A tryptophan marks the site on the target, protein NrdI from Escherichia coli O7:K1. It begins a short stretch that continues through a leucine, a tyrosine and an arginine, with helices and the C-terminal tail nearby. The binder is a 118-residue nanobody whose CDR3 starts out paired with this stretch, backbone to backbone, while its CDR2 meets an arginine on one of the helices.

Target sequence: MSQLVYFSSSSENTQRFIERLGLPAVRIPLNERERIQVDEPYILIVPSYGGGGTTGAVPRQVIRFLNDEHNRALLRGVIASGNRNFGEAYGRAGDVIARKCGVPWLYRFELMGTQSDIENVRKGVTEFWQRQPQNA

Starting binder: EVQLLESGGGEVQPGGSLRLSCAASGFTVSKYDVHWYRQAPGKQREWVSTIYTNGSTNYAESVKGRFTISRDNAKNTLYLQMSSLRAEDTAVYYCARGDGNNNIASVWGQGTLVTVKP

Every structure described here, and every gain, loss or tie in binding, is a computed estimate rather than a measurement. Residues are numbered sequentially along each chain, not by an antibody scheme. Each design edits the running best, which at first is the starting binder.

## Design 1: N101W

The N101W variant of the binder is predicted to lose affinity. In CDR3, Asn101 lies against the target's Arg108, and their backbones share a hydrogen bond. With tryptophan here, the binder takes a different pose. The new residue touches target residues including Ile63, Leu66 and Ile97, and hydrogen-bonds to the target's Asn67. The large ring probably suits that greasier patch better than it suits the arginine, but the move gives up the original pairing. The edit is dropped.

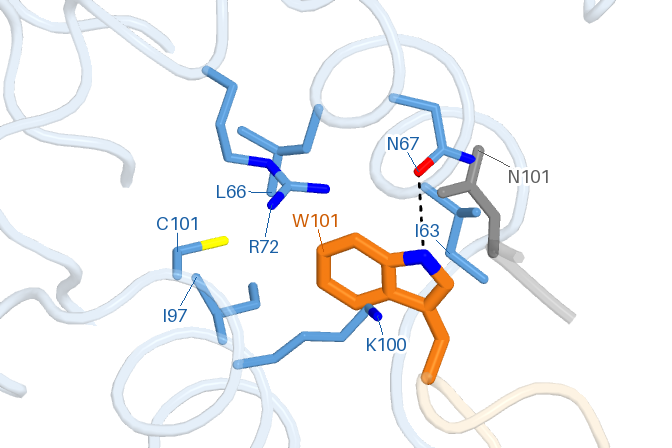
N101W, with the old binder laid onto the new pose, showing the old side chain in gray, the new one in orange and target residues including Ile63, Leu66, Asn67 and Ile97 in blue. Here and below, any dashes link polar atoms that lie close in one sampled model; a bond that most other predictions lack is treated as absent in the text.

## Design 2: T57Y, N58K, N102L and N103M

The variant with T57Y, N58K, N102L and N103M shows far poorer predicted binding. In CDR2, Thr57 hydrogen-bonds to the target's Arg99, and Asn58 to the target backbone at Ala98 and Val103. In CDR3, Asn102 rests on the target's Tyr107, while Asn103 bonds to the target backbone at Trp105 and Leu106.

After the edits, the binder cannot be placed reliably. Replacing compact polar residues in both loops may remove too many anchors, though no single edit can be blamed. None is kept.

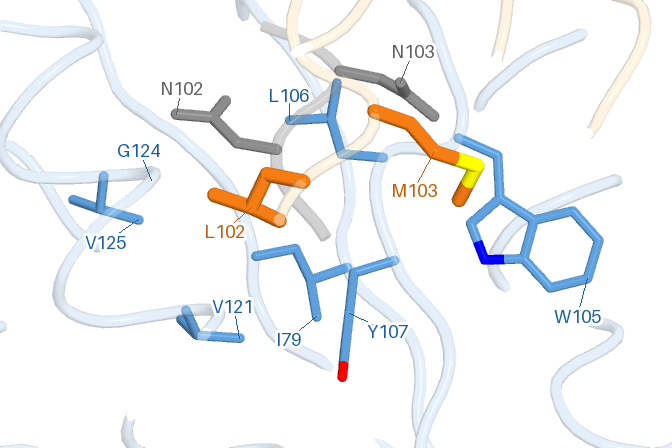
N102L and N103M, with the old binder laid onto the new pose, near target residues including Trp105, Leu106 and Tyr107.

## Design 3: I104F

Once I104F is made, the binder is expected to grip the target more tightly than the running best does. Ile104 in CDR3 pairs with the backbone of the target's Leu106 and touches that residue, Tyr107 and Gly124. Phenylalanine keeps all of this and also reaches the target's Ile79, Val125 and Phe128. These residues line a hydrophobic pocket between strand and helix, which the aromatic ring appears to fill more completely. This design becomes the running best.

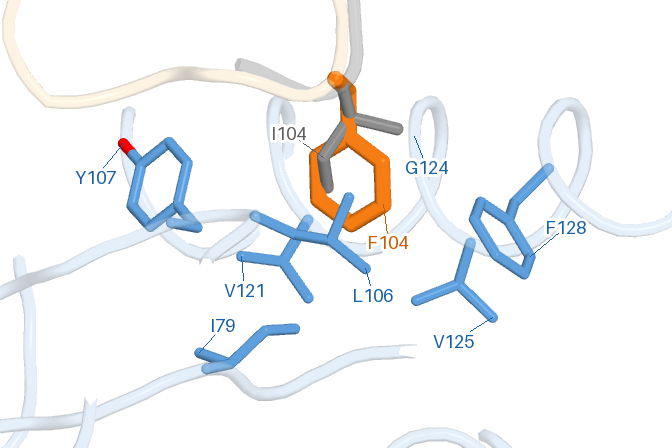
I104F among the target's Ile79, Leu106, Tyr107, Val121, Gly124, Val125 and Phe128.

## Design 4: K31S

With K31S, the binder is computed to bind about as strongly as the running best. Neither lysine nor serine at this CDR1 position makes lasting contact with the target, which probably explains why removing the charge matters little. The binder's framework gains hydrogen bonds to Gln132 in the target's tail, with no clear benefit. Lys31 stays.

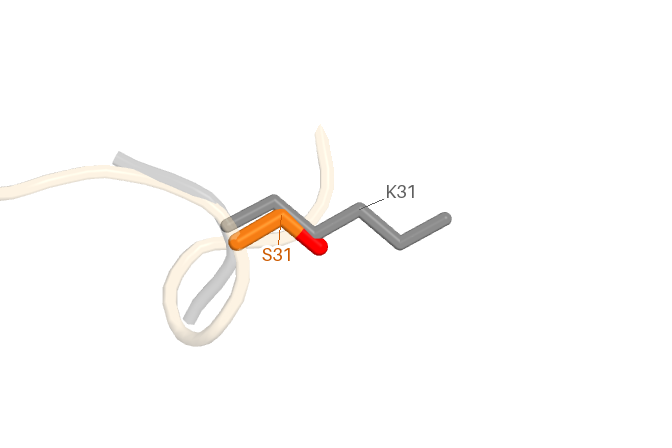
K31S, with no target residue close enough to be drawn.

## Design 5: A105L

Engineered into the running best, A105L greatly loosens predicted binding. This CDR3 position has no steady contact with the target as either alanine or leucine. Next door, however, Phe104 loses its backbone pairing with the target's Leu106, and CDR2 loses contacts with the target's Arg99. New hydrogen bonds to the target's Tyr90 and Trp105 do not compensate. The bulkier side chain may act indirectly, by changing how the loop sits. The edit is dropped.

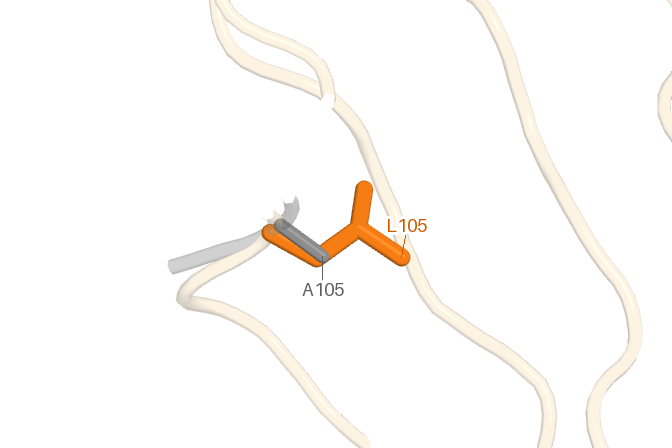
A105L, with no target residue near enough to appear.

## Design 6: D33N, V34M, G98S and N101G

The variant carrying D33N, V34M, G98S and N101G gains a little predicted affinity. Binder positions 33 and 34 in CDR1 and 98 in CDR3 have no lasting target contact before or after. Gly101 keeps the backbone pairing with the target's Arg108 but gives up the asparagine's side-chain contacts there. Elsewhere, the binder's Asn103 gains a hydrogen bond to the backbone of the target's Trp105, and framework Trp108 meets the target's Gln134.

The contacts do not clearly explain the gain, and no edit can be singled out. All four enter the running best.

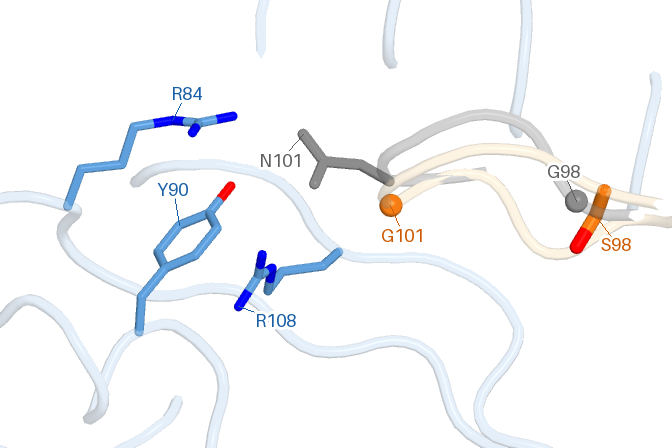
N101G and G98S near the target's Arg84, Tyr90 and Arg108.

## Design 7: S56D

The S56D variant shows essentially unchanged binding in the model. Ser56 in CDR2 only grazes the target's Arg99, whereas aspartate forms a salt bridge with it. Meanwhile, the binder's Lys64 loses its hydrogen bond to that arginine's backbone, and contacts with the target's tail rearrange. A surface salt bridge often earns little more than the cost of stripping water from its charges, which may be the case here. Ser56 stays.

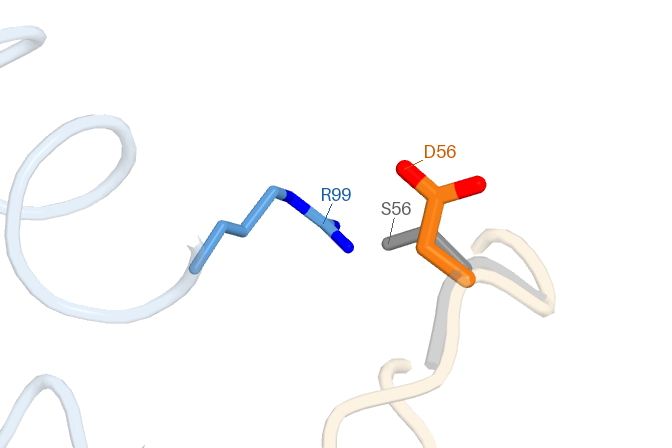
S56D beside the target's Arg99.

## Design 8: T57W

Once T57W is made, the binder is predicted to hold the target about as tightly as the running best does. This CDR2 residue hydrogen-bonds to the target's Arg99 through its own backbone, and tryptophan does the same. The ring finds no target contact, so its extra surface seems to go unused. Framework contacts shuffle again, and the edit is not kept.

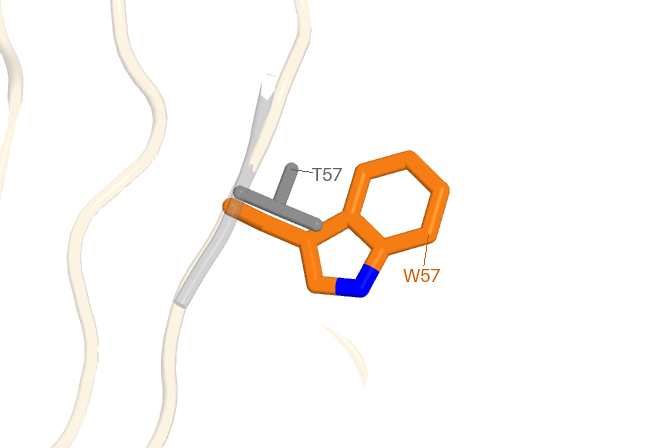
T57W, with no target residue close enough to be shown.

## Design 9: N58Y, Y59Q, N103F and S106E

With N58Y, Y59Q, N103F and S106E, the binder is computed to bind far more weakly than the running best. In CDR2, Tyr58 trades a hydrogen bond to the backbone of the target's Ala98 for one to the target's Asp95, while position 59 still just brushes the target's Gly102. In CDR3, Phe103 lies along the target from Trp105 to Arg108 and stays paired with Leu106, but its ring cannot replace the asparagine's bond to the Trp105 backbone. Where the binder's Ser106 has no steady contact, glutamate forms a salt bridge with the target's Lys123 but also approaches the like charge of its Glu127.

The pose shifts, and the binder's Thr57 and Gly101 lose their backbone hydrogen bonds to the target. These losses plausibly outweigh the new contacts, although the edits cannot be judged separately. All are dropped.

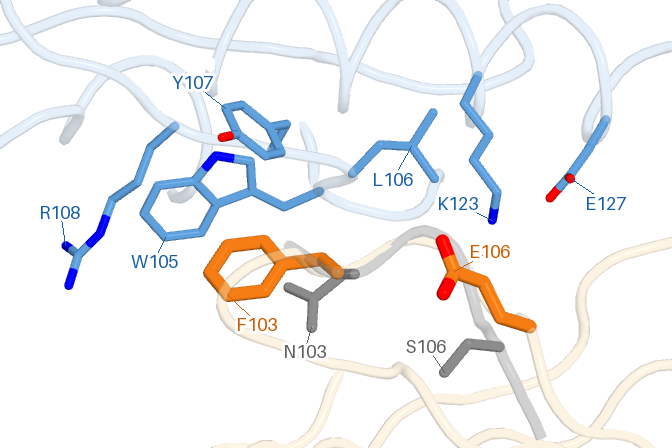
N103F and S106E with the target's Trp105, Leu106, Tyr107, Arg108, Lys123 and Glu127.

## Design 10: K31S, S56D, G101N and N103P

Built into the running best, K31S, S56D, G101N and N103P sharply loosen predicted binding. No dependable pose emerges, so the new contacts are unknown. The first two edits are neutral when tried alone, and the third restores the starting residue opposite the target's Arg108.

Suspicion therefore falls on N103P in CDR3, though this design does not isolate it. Proline has no backbone NH to offer the target's Leu106 and no side-chain amide for the backbone of its Trp105. The running best is unchanged.

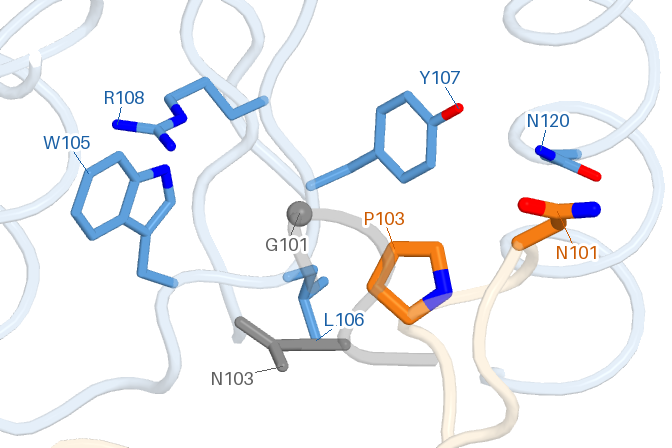
N103P and G101N near the target's Trp105, Leu106, Tyr107, Arg108 and Asn120.

## Design 11: N102F

The N102F variant is predicted to lose a great deal of affinity. Asn102 sits against the target's Tyr107, within the paired segment of CDR3. A phenylalanine could in principle stack with that tyrosine, yet the binder no longer settles into any trustworthy position. The spot may need a smaller or more polar residue, but there are no reliable new contacts to confirm this. Asn102 stays.

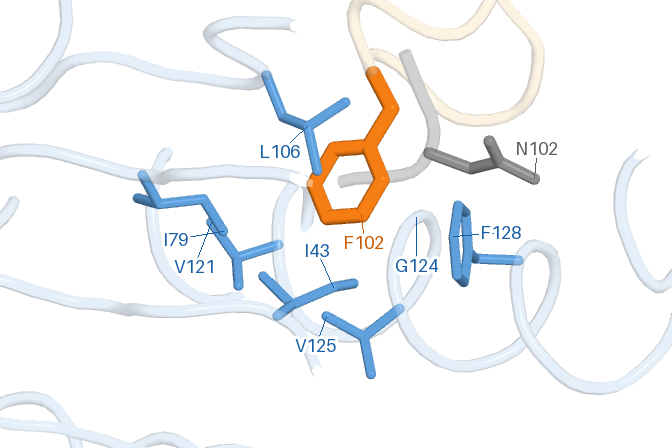
N102F, with the old binder laid onto the new pose, near target residues including Ile79, Leu106, Val125 and Phe128.

## Design 12: N102M

The N102M variant shows much poorer modelled binding. Methionine leaves the asparagine's place on the target's Tyr107 and leans on Asn120 and Gly124 in the target's helix. The pose shifts, and the binder's Asn58, Lys64 and Gln39 lose hydrogen bonds to the target backbone, while its Gln44 finds new partners. Even a flexible hydrophobic side chain seems to fit poorly at this CDR3 position. The edit is dropped.

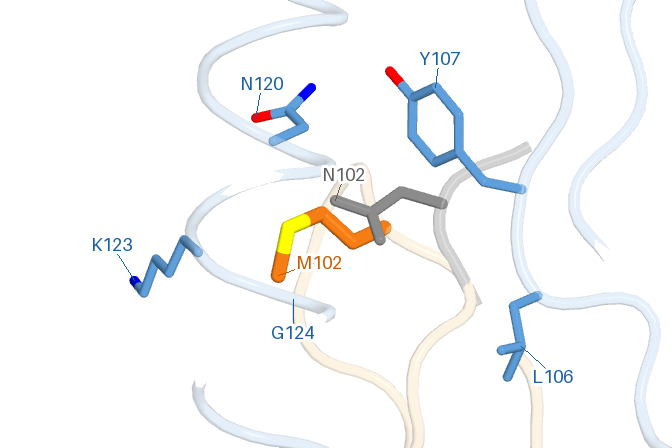
N102M with the target's Leu106, Tyr107, Asn120, Lys123 and Gly124.

## Design 13: A105P

Once A105P is made, the binder is expected to grip the target slightly more tightly than the running best does. Like alanine, proline makes no steady target contact, and the only change elsewhere is that the binder's Trp108 leaves the target's Gln134. The contacts thus do not explain the gain. Proline's compact ring restricts the backbone and may steady CDR3 beside Phe104, whereas leucine adds bulk without that restraint. The edit is carried forward.

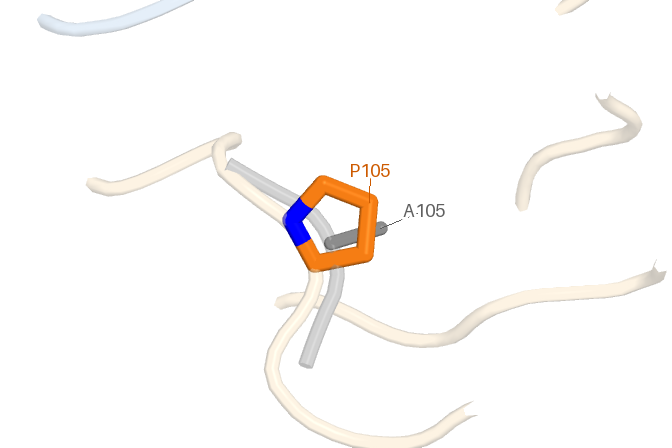
A105P, with no target residue within drawing range.

## Design 14: N102M

With N102M now made alongside Pro105, the binder is computed to bind more weakly than the running best. This time methionine keeps the contact with the target's Tyr107 and adds one with its Asn120. However, the binder's neighbouring Gly101 loses its backbone pairing with the target's Arg108. Making room for the longer side chain apparently costs more than the extra contact returns. Asn102 stays.

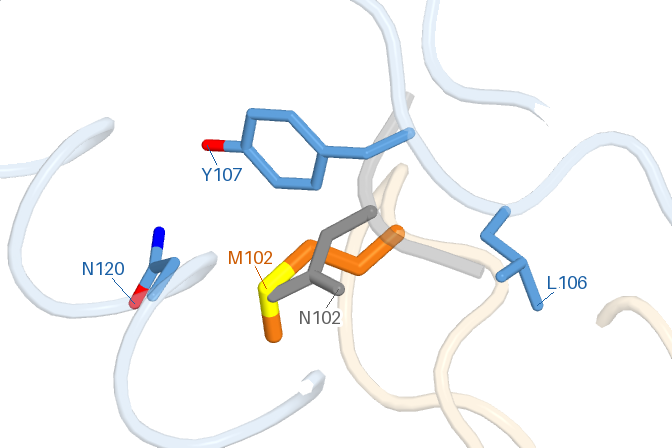
N102M beside the target's Leu106, Tyr107 and Asn120.

## Design 15: G101N

Engineered into the running best, G101N slightly tightens predicted binding. Glycine at this CDR3 position offers only the backbone pairing with the target's Arg108. Asparagine keeps it, rests against the arginine, and adds hydrogen bonds to both Arg108 and the target's Tyr90. Further contacts appear around the target's tail.

A small amide seems to suit this polar corner better than glycine or tryptophan does. That suggests the gain in design 6 comes from the edits accompanying N101G, though the backgrounds differ. The edit is kept.

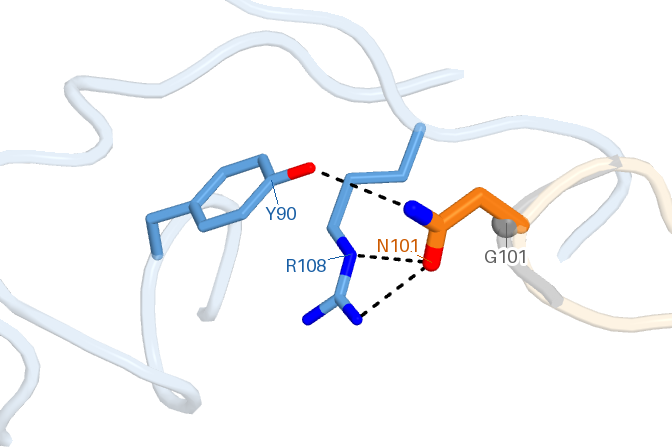
G101N with the target's Tyr90 and Arg108.

## What this target wants

Design 15 is the best overall, with a confidently modelled interface and far better predicted binding than the starting binder. It carries D33N, V34M, G98S, I104F and A105P, with position 101 back at asparagine.

Final binder: EVQLLESGGGEVQPGGSLRLSCAASGFTVSKYNMHWYRQAPGKQREWVSTIYTNGSTNYAESVKGRFTISRDNAKNTLYLQMSSLRAEDTAVYYCARSDGNNNFPSVWGQGTLVTVKP

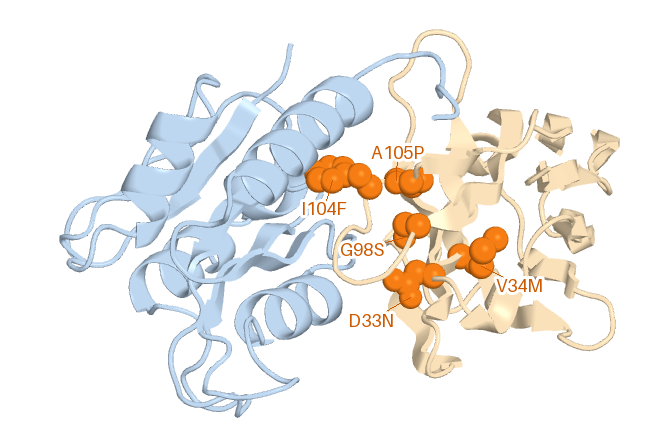
The whole final complex, with the target in pale blue, the binder in pale orange and the side chains that differ from the start as orange spheres.

The predictions favor a CDR3 that pairs with the target backbone at Leu106 and Arg108. Along that segment, they favor phenylalanine at binder position 104 to fill the hydrophobic pocket, and asparagines at 101, 102 and 103. The first of these meets the target's Tyr90 and Arg108, the second its Tyr107, and the third the backbone of its Trp105, although position 103 is only ever changed together with others. At binder position 105, proline is slightly preferred to alanine, and leucine is strongly disfavored.

In support, the binder's Thr57 and Asn58 hold the target around Ala98 and Arg99, and framework Trp47 covers the target loop from Gly102 to Pro104. A salt bridge from binder position 56 or a large ring at 57 brings no predicted benefit, and contacts with the target's tail come and go without tracking the outcome. Above all, the predictions argue against large hydrophobic side chains at binder positions 101 and 102, and against edits that add contacts at the expense of the backbone pairing.